Client: The target is holo-[acyl-carrier-protein] synthase from Candidatus Omnitrophota, possibly one domain of it. This enzyme attaches the phosphopantetheine arm to acyl carrier protein. Target sequence: MNNILGIGIDALSIPRFSAAVEKNSKKFFKKIFTAEEIEHGKTKKIISTHMAGKFAGKEAVKKALPEGALIGLKWRDIEILNNKDGKPYVILHGRARKLKEKYKVSEIFISISHTDDTAIANAVVIGG
The binder is a nanobody of 112 residues, and both chains are numbered sequentially from the first residue shown. Starting binder sequence: EVQLVESGGGLVQAGGSLRLSCVASGIVIEFLELAWYRQPPGNERDWVATIIGDRTVYADSVKGRFTVSRDNAKNTLYLQMNSLEPEDTATYYCWDNVFEIWGQGTLVTVSS

This is the structural model for those sequences.
Amino acid sequence: MNNILGIGIDALSIPRFSAAVEKNSKKFFKKIFTAEEIEHGKTKKIISTHMAGKFAGKEAVKKALPEGALIGLKWRDIEILNNKDGKPYVILHGRARKLKEKYKVSEIFISISHTDDTAIANAVVIGG
Amino acid sequence: EVQLVESGGGLVQAGGSLRLSCVASGIVIEFLELAWYRQPPGNERDWVATIIGDRTVYADSVKGRFTVSRDNAKNTLYLQMNSLEPEDTATYYCWDNVFEIWGQGTLVTVSS
């Protein structure tokens, strides 16, 4: 039986996130999001809301991981995509994938929601 | 142009305190992962502390003595260093993990 290893939650201002993306240029966006995340975001009516939600998701996942696992984790190593039903799911890459093995993570569940101006995400890390 | 500029270093006696600042220009740090590193004389650069969103992580050697914080309105990262020891003598650098940009460093010398 698997245990809850951690829970994370993050909330952020969509306007402030969008402004930071604009001021920090396209390089910021590409440093945080994978090519596939960016391509999927382009299919959305309001890309800024969608990408703010994914960023909140990445933050929630980072918060749900053990403290020692945070060092050196790149944002792109926590990829958030959507299945055909629109439900978000997490793929871990690079060092994050190695940490999955180290901490015996079996599953990461996330949920993402938003209002007009706030994105919020929750993550639950299962393993043991 | 993106720059990180450290300040606040200097000479301090063991047991003393210093507060370092890292002012960012050309970028907005609010959503960045930021860190402090230090390079002791003649040694490699060592990780000190990281701030990720509202969470902070510290190297064991500084835990309980150092505090990292961020002021998004001033676009500034801070390192409060208390109970300083001669082993803390180093050039301190700030770094961001998104653009992978280093500051120029500020020298801290702790005398016994």
How does this starting design sit on the target?

Consultant: All three binder loops take part. In CDR1, Phe31 lies in a greasy patch of the target formed by Leu12, Phe17, Ala20 and Phe55, with Arg16 alongside. Next to it, the binder's Val28 rests on target Ala20 and Lys23 while its backbone hydrogen-bonds to Asn24; Leu32 touches Phe28; Glu30 and Glu33 form salt bridges with target Arg16 and Lys62. In CDR2, Ile52 meets target Leu70 and Trp75, Asp54 pairs with Lys63, Arg55 reaches the Lys63 to Leu70 stretch, and Val57 covers Glu67, Leu70 and Ile71. In CDR3, the Asn97 side chain hydrogen-bonds to the backbone of target Leu73, Val98 touches Lys31, Phe99 lies over Asn24, Lys27 and Phe28, and Glu100 pairs with Lys74. The structures are models, and every effect on binding discussed here comes from a computed interface score, not from an experiment.

Client: The first trial is Glu30Asp/Phe31Arg/Phe99Trp, two changes in CDR1 and one in CDR3. Weaker or stronger: the binder with all three?

Consultant: Weaker, by prediction, so the baseline stays as it was. Asp30 keeps the salt bridge with target Arg16, and Trp99 keeps all of Phe99's neighbours. Arg31 pairs with target Asp10 and Glu59 and still touches Phe55, but it gives up Leu12, Phe17 and Ala20 and comes near the like-charged Lys63. Val28 also loses its contacts. A charged side chain probably suits that greasy patch less well than Phe31, though the trial cannot separate the three changes.

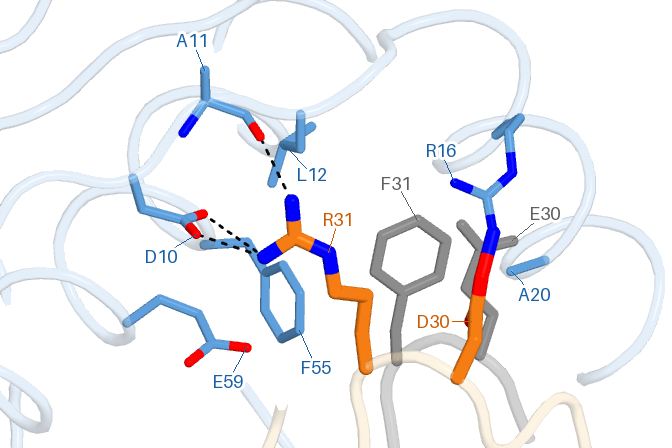
Glu30Asp and Phe31Arg in close-up, with the old side chains gray, the new ones orange and target residues including Asp10, Arg16, Phe55 and Glu59 blue. The close-ups each come from a single predicted structure, whose polar contacts are dashed; the text goes by what most predictions agree on, which may be fewer bonds.

Client: Evaluate the effect of Val28Phe/Glu33Leu/Phe99Asn on the predicted affinity of the binder for the target.

Consultant: Predicted affinity decreases, and the baseline stands. Phe28 still reaches target Ala20 and now Arg16, but the backbone hydrogen bond to Asn24 is gone. Leu33 trades the salt bridge with target Lys62 for contact with Lys74 and Trp75. Asn99 only grazes Lys31, where Phe99 had covered Asn24, Lys27 and Phe28. A small polar side chain likely cannot replace that aromatic surface, but the share of each change is unknown.

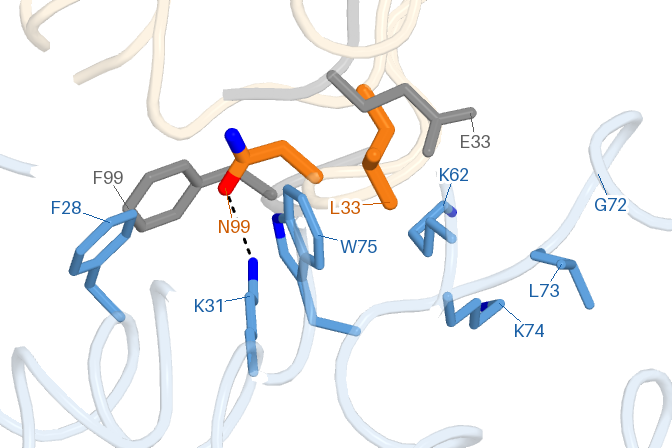
Glu33Leu and Phe99Asn in close-up, near target residues Phe28, Lys31, Lys62 and Trp75.

Client: Val57 is in CDR2 and Asn97 in CDR3. Does predicted binding survive Val57Ala/Asn97Leu intact?

Consultant: No, it is predicted to weaken, so neither change is kept. Ala57 has only a faint contact with target Leu70, where Val57 had also covered Glu67 and Ile71. Leu97 leans on target Lys74 but no longer bonds to the backbone of Leu73. Alanine is probably too small to fill its site, and leucine has no polar group to replace the lost hydrogen bond. Which matters more is open.

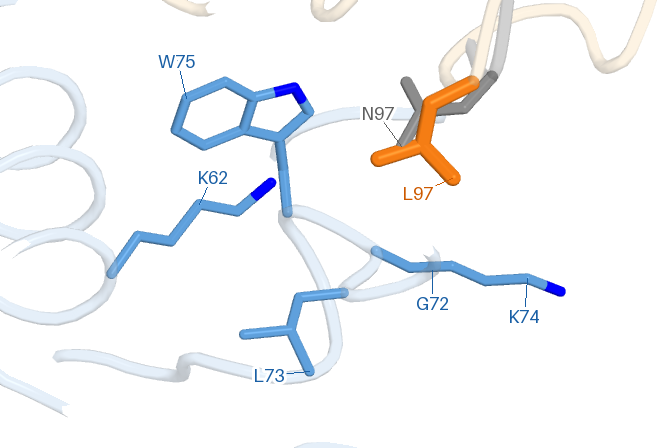
Asn97Leu in close-up, near target residues Gly72, Leu73, Lys74 and Trp75.

Client: Suppose Asn97Leu were present on its own. Would this binder become a poorer predicted binder of the target?

Consultant: Yes, a poorer one by prediction, and the baseline keeps Asn97. This trial isolates the change. Leu97 rests against target Gly72, Leu73 and Lys74, so it has plenty of contact, yet the side-chain hydrogen bond to the backbone of Leu73 is missing. Losing it is the likely cost. In CDR1, Val28 also lets go of target Ala20, Lys23 and Asn24, while Ile27 and Phe31 move onto Phe28.

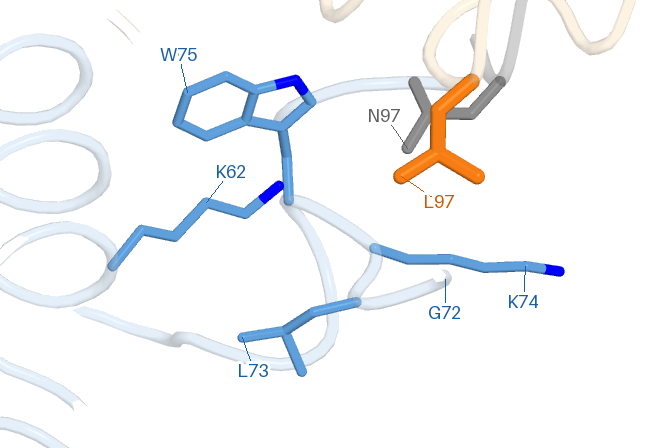
Asn97Leu as a single change in close-up, near target residues Lys62, Gly72, Leu73 and Lys74.

Client: Does Leu32Ile/Phe99Val favour predicted binding or disfavour it?

Consultant: It disfavours it, according to the prediction, and the baseline is unchanged. Ile32 still touches target Phe28, as Leu32 did. Val99 merely brushes Lys27 and loses Asn24 and Phe28, probably because valine is too short to cover them. Further off, Glu33 drops its salt bridge with target Lys62, and Arg55 loses its hydrogen bond to the backbone of Lys63 and ends up near the like-charged Lys62. The contacts point towards position 99 without proving it.

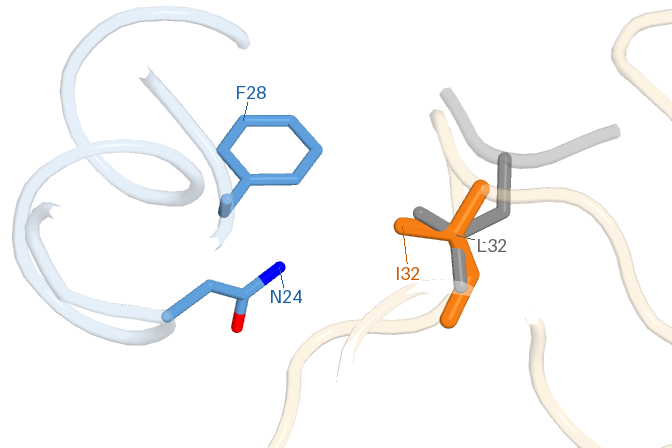
Leu32Ile in close-up, near target residues Asn24 and Phe28.

Client: Weaker or stronger, by prediction: the binder with Phe99Met alone?

Consultant: Neither; the two are predicted to bind about equally well, and the baseline keeps Phe99. Met99 stays against target Lys27 and Phe28 and gives up only Asn24. Methionine is long and greasy, which may be why it stands in for the aromatic ring here.

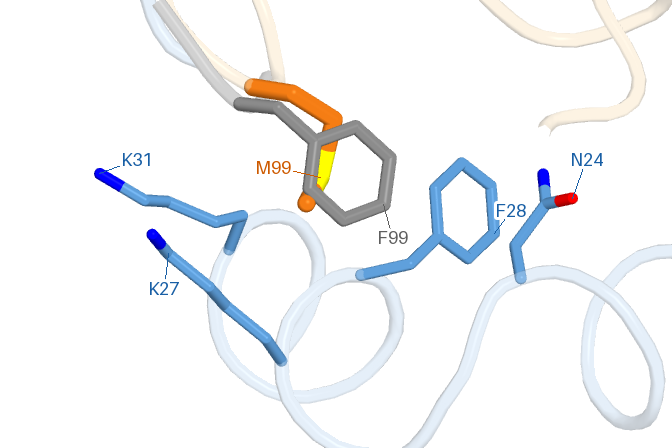
Phe99Met in close-up, near target residues Asn24, Lys27, Phe28 and Lys31.

Client: Evaluate the effect of Thr56His, in CDR2, on the predicted affinity of the binder for the target.

Consultant: No discernible effect on predicted affinity, so Thr56 stays in the baseline. Both threonine and histidine make only marginal contact with target Glu67. With so little contact before or after, the side chain here probably has little influence. The other shifts are small: Glu30 rests more closely on target Arg16, and Ile52 loses Trp75.

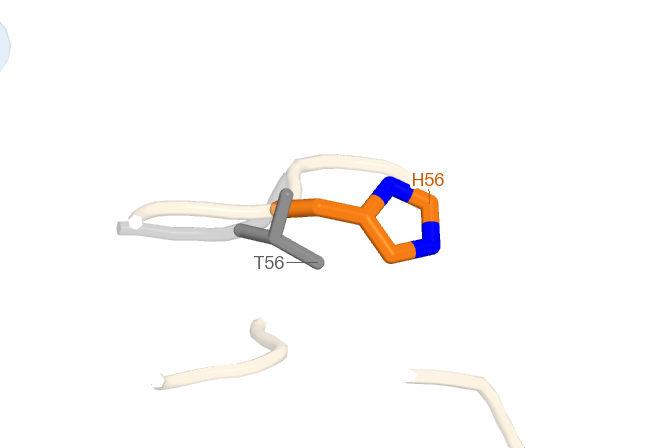
Thr56His in close-up, with no target residue near enough to be drawn.

Client: Gly53 is at the tip of CDR2, just within reach of target Glu59. Does predicted binding survive Gly53Arg intact?

Consultant: Yes, and it is predicted to improve, so Arg53 joins the baseline. Glycine has no side chain to offer. Arg53 forms a salt bridge with target Asp10, hydrogen-bonds to the backbone of Ala11 and lies against Phe55. A positive charge beside an acidic residue is the likely reason. The gain comes despite losses elsewhere: Glu33 no longer pairs with target Lys62, Trp47 leaves Ile71 and Ile52 leaves Leu70.

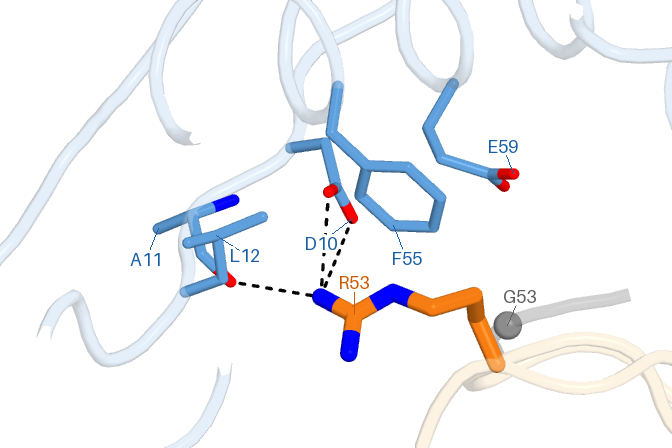
Gly53Arg in close-up, near target residues Asp10, Ala11, Phe55 and Glu59.

Client: With Arg53 in place, suppose Phe31Leu/Glu33Gly/Phe99Gln were present. Would this binder become a poorer predicted binder of the target?

Consultant: Yes, a much poorer one by prediction, and all three changes are dropped. Leu31 keeps target Phe17, Ala20 and Phe55 but loses Leu12, Arg16 and Phe28. Gly33 has no steady contact, though Glu33 was only lightly touching Trp75 in this baseline. Gln99 skims Phe28 and Lys31, where Phe99 had covered Asn24 and Lys27. The shared theme is probably lost side-chain surface, and the trial does not say which loss weighs most.

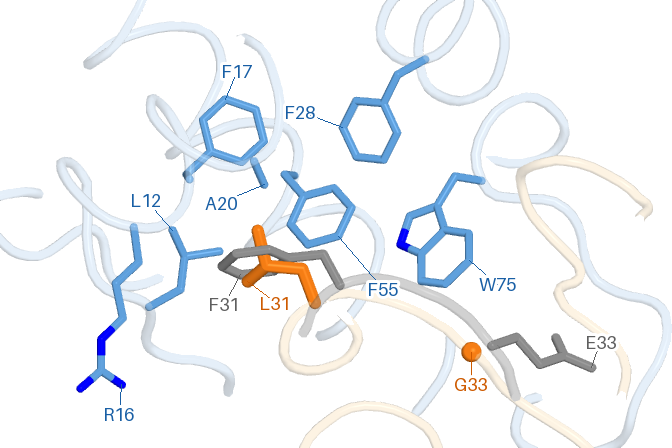
Phe31Leu and Glu33Gly in close-up, near target residues Leu12, Phe17, Ala20, Phe55 and Trp75.

Client: Does Val28Tyr/Ile52Met/Val57Tyr, one change in CDR1 and two in CDR2, favour predicted binding or disfavour it?

Consultant: It favours it, by prediction, and all three changes enter the baseline. Tyr28 keeps Val28's contacts with target Ala20 and Lys23 and the backbone hydrogen bond to Asn24. Met52 moves from Trp75 to Lys62. Tyr57 covers target Glu67, Leu70 and Ile71, where Val57 had no steady contact in the previous baseline. Glu33 also regains its salt bridge with Lys62 and adds contacts with Gly72 and Trp75. Tyrosine's larger surface at position 57 is a plausible contributor, but the three changes are not separated.

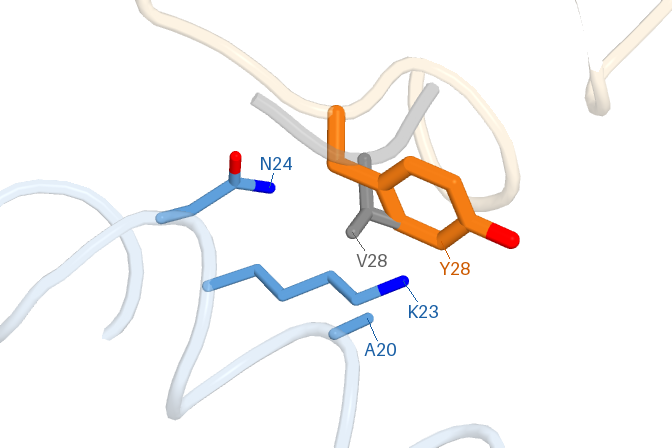
Val28Tyr in close-up, near target residues Ala20, Lys23 and Asn24.

Client: Weaker or stronger, by prediction: the binder with Glu33Lys/Arg53Ile/Phe99His?

Consultant: Weaker, by prediction, and the baseline holds. Lys33 has only a slight contact with target Ile71 in place of Glu33's salt bridge with Lys62. Ile53 touches Phe55 and Trp75 but loses the salt bridges with Asp10 and Glu59 and the bond to the backbone of Ala11. His99 hydrogen-bonds to the backbone of Asn24 but leaves Lys27 and Phe28. The whole binder also shifts on the target. Removing charges that matched the target's is the likeliest trouble, though blame cannot be divided.

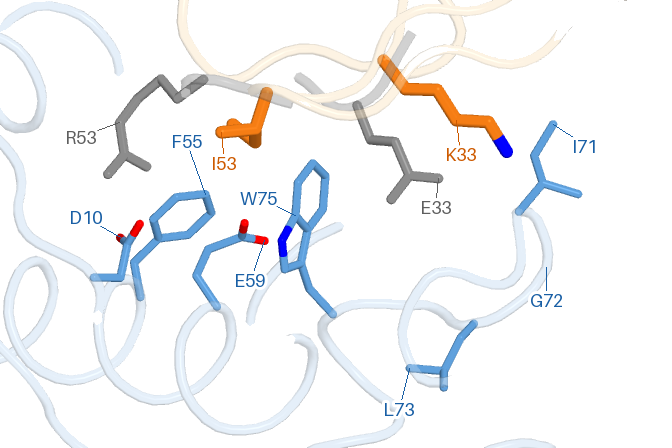
Glu33Lys and Arg53Ile in close-up, near target residues Asp10, Phe55, Glu59, Ile71 and Trp75.

Client: Evaluate the effect of Tyr57Val/Val98Leu on the predicted affinity of the binder for the target.

Consultant: Predicted affinity decreases sharply, so the baseline keeps Tyr57 and Val98. Val57 holds on to target Glu67 but loses Leu70 and Ile71. Leu98 keeps Phe28, Lys31 and Trp75 and loses Ile32. Met52 also leaves Lys62, and Phe31 leaves Leu12. Valine probably offers too little surface at position 57, but a share may belong to Leu98.

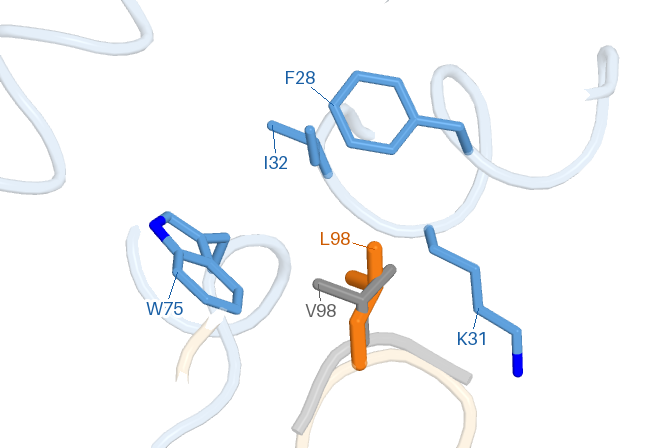
Val98Leu in close-up, near target residues Phe28, Lys31, Ile32 and Trp75.

Client: Does predicted binding survive Glu33Val/Met52Leu intact?

Consultant: No, it is predicted to weaken greatly, and neither change is kept. Val33 still touches target Trp75 but cannot form the salt bridge with Lys62 or the hydrogen bond to the backbone of Gly72. Leu52 turns from Lys62 to Ala69 and Trp75. The lost charge at position 33 is a likely part of the cost, with the effect of Leu52 unresolved.

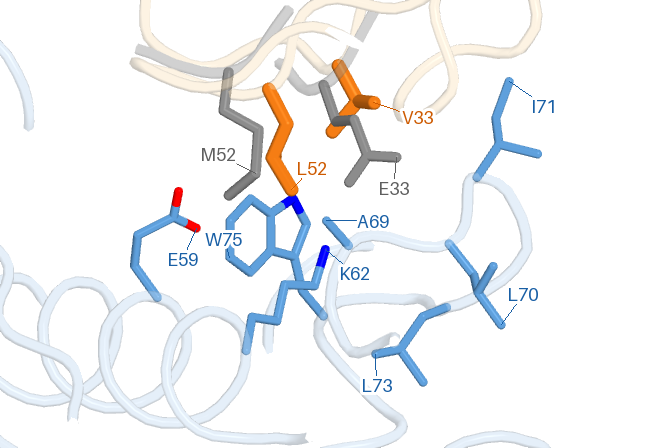
Glu33Val and Met52Leu in close-up, near target residues Glu59, Lys62, Ala69 and Trp75.

Client: Suppose Arg55Val/Phe99Met were present. Would this binder become a poorer predicted binder of the target?

Consultant: No, a better one by prediction, and both changes become part of the baseline. Arg55 lies against target Lys63, two positive charges side by side. Val55 keeps the contact without the charge, which probably eases repulsion. Met99 covers Lys27, Phe28 and Lys31. Elsewhere, Met52 gains Trp75 and Ile27 gains Asn24, while Asn97 leaves Trp75 and Val98 leaves Lys31. Phe99Met alone made no clear difference on an earlier baseline, which hints at Val55 without settling the matter.

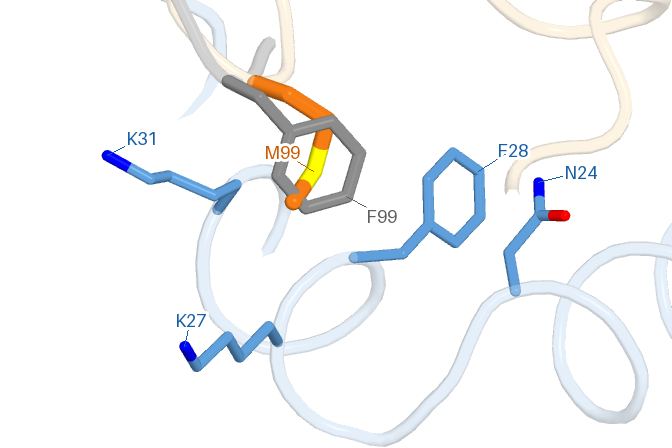
Phe99Met in close-up on the later baseline, near target residues Asn24, Lys27, Phe28 and Lys31.

Client: Does Ile27Gly/Tyr28Phe/Glu30Met, all in CDR1, favour predicted binding or disfavour it?

Consultant: It disfavours it strongly, by prediction, and the baseline is unchanged. Gly27 has only a trace of Ile27's contact with target Asn24. Phe28 stays on Ala20 and Lys23 but loses the backbone hydrogen bond to Asn24. Met30 touches Arg16 without the salt bridge, since methionine carries no charge. Glu33 and Leu32 also lose contacts. Any of the three changes could carry much of the drop.

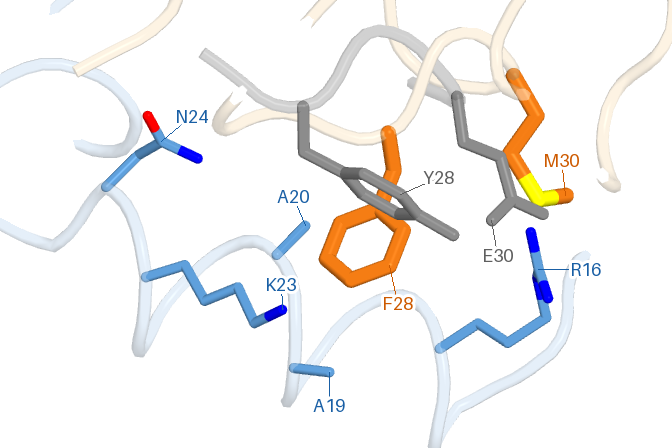
Tyr28Phe and Glu30Met in close-up, near target residues Arg16, Ala20, Lys23 and Asn24.

Client: Weaker or stronger, by prediction: the binder with Glu30Tyr/Val98Ile?

Consultant: Neither, by prediction; it ranks level with the baseline, which keeps Glu30 and Val98. Tyr30 replaces the salt bridge with a hydrogen bond to target Arg16 and also lies against it. Ile98 keeps Val98's neighbours Phe28, Ile32 and Trp75. Tyrosine's polar group probably makes up for the missing charge, although two opposing effects could also cancel.

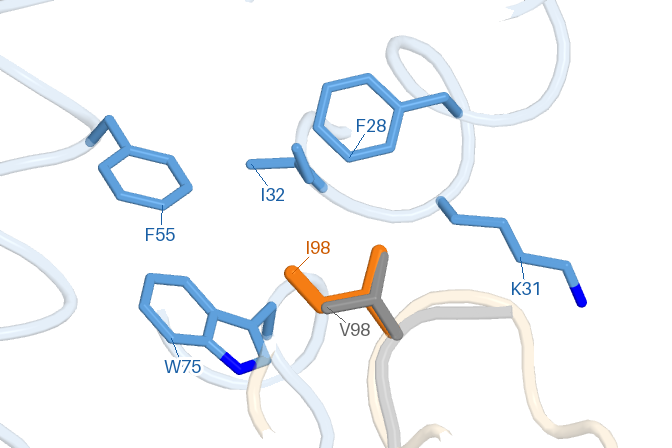
Val98Ile in close-up, near target residues Phe28, Ile32, Phe55 and Trp75.

Client: Evaluate the effect of Tyr57Arg on the predicted affinity of the binder for the target.

Consultant: Predicted affinity decreases by a wide margin, and Tyr57 stays. As a single change, this one is clear about its source. Arg57 touches target Ala69 and Leu70 but loses Glu67 and Ile71, and it forms no salt bridge with Glu67 despite the opposite charge. The site probably rewards tyrosine's broad aromatic face more than a positive charge. Tyr28's backbone bond to Asn24 and Phe31's contact with Leu12 vanish as well.

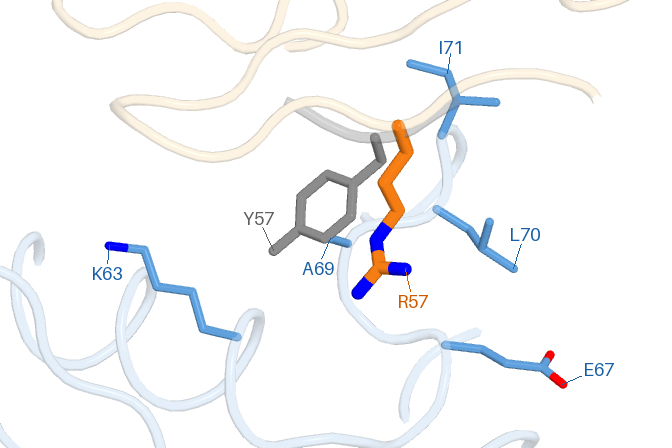
Tyr57Arg in close-up, near target residues Glu67, Ala69, Leu70 and Ile71.

Client: Does predicted binding survive Tyr57Pro/Tyr58Trp intact?

Consultant: No, it is predicted to weaken severely, so the baseline keeps both tyrosines. Pro57 still meets target Glu67 and Ile71 but loses Leu70. Trp58 has no steady contact, and Tyr58 had only a slight one with Glu67. Proline likely offers too little surface at position 57. The contacts in CDR1 also rearrange, and the part played by Trp58 stays unknown.

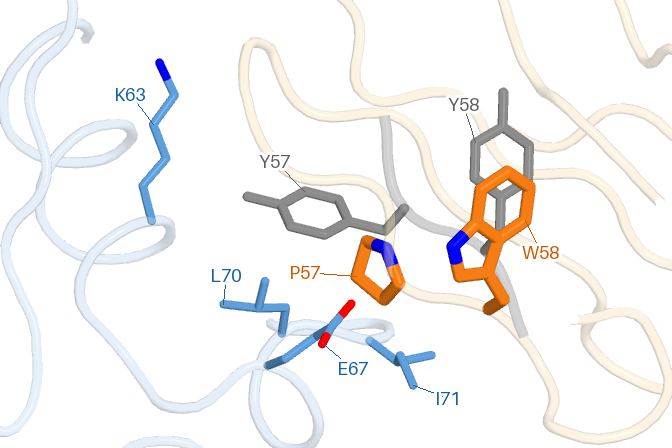
Tyr57Pro and Tyr58Trp in close-up, near target residues Lys63, Glu67, Leu70 and Ile71.

Client: Suppose Arg53Lys were present. Would this binder become a poorer predicted binder of the target?

Consultant: Yes, a far poorer one by prediction, and Arg53 stays. Lys53 keeps the salt bridge with target Asp10 and the hydrogen bond to the backbone of Ala11. It only lies near Glu59, without the salt bridge, and it loses Leu12. Arginine's larger charged group is probably better at serving several partners at once. Tyr28 also loses its backbone bond to Asn24, and Thr50 leaves Ile71.

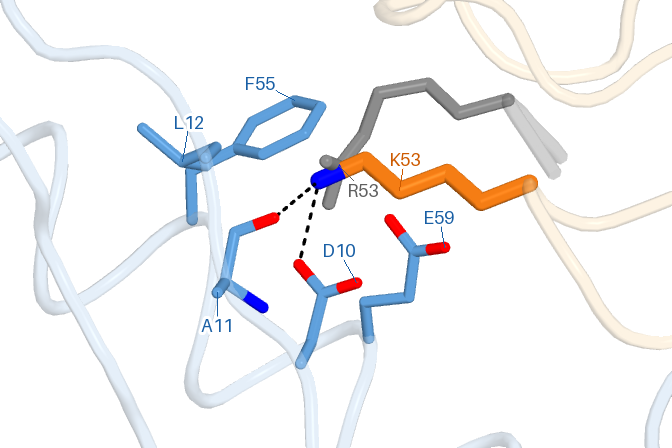
Arg53Lys in close-up, near target residues Asp10, Ala11, Leu12 and Glu59.

Client: Which design is the overall best, then?

Consultant: The one carrying Val28Tyr/Ile52Met/Gly53Arg/Arg55Val/Val57Tyr/Phe99Met, predicted to bind far better than the starting design. Final binder sequence: EVQLVESGGGLVQAGGSLRLSCVASGIYIEFLELAWYRQPPGNERDWVATIMRDVTYYADSVKGRFTVSRDNAKNTLYLQMNSLEPEDTATYYCWDNVMEIWGQGTLVTVSS

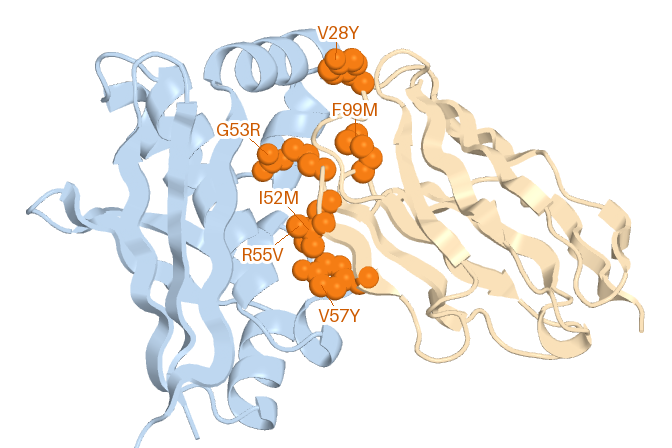
The whole modelled complex, target pale blue and binder pale orange, with the side chains that differ from the start shown as orange spheres.

Client: What does this target want from a binder?

Consultant: The predictions favor a binder that matches charge at a few points and fills the greasy ground between them. The clearest lessons come from single changes. Position 53 wants arginine, facing target Asp10, Glu59 and the backbone of Ala11: glycine and lysine both fare worse there. Position 57 wants tyrosine over Glu67, Leu70 and Ile71; arginine is costly, and valine and proline also fare badly in combined trials. Position 97 wants asparagine, whose side chain bonds to the backbone of Leu73; leucine adds contact but loses that bond.

Other lessons are less certain because changes came together. Position 31 appears to want phenylalanine among Leu12, Phe17, Ala20 and Phe55, as trials with arginine or leucine there do poorly. Position 33 appears to want glutamate, paired with Lys62 and close to Trp75; every trial that replaces it is predicted to weaken binding. At position 30, glutamate or tyrosine can engage Arg16, while methionine appears in a losing trial. Position 28 does well as tyrosine, provided the backbone bond to Asn24 holds.

Position 99 needs a long, greasy side chain over Lys27 and Phe28. Phenylalanine and methionine both serve, while trials with asparagine, valine, glutamine or histidine all lose ground. Position 98 accepts valine and probably isoleucine against Phe28, Ile32 and Trp75. Position 52 sits well as methionine near Lys62 and Trp75, and position 55 as valine beside Lys63, though neither is tested alone. Position 56 matters little.

What to avoid follows from this: positive charge beside the target's lysines, small side chains where a broad one is needed, and giving up a hydrogen bond for extra greasy contact. One blemish remains in the best design, where the binder's Asp54 lies near the like-charged Glu59 of the target. No trial changes it, so whether replacing it would help is an open question.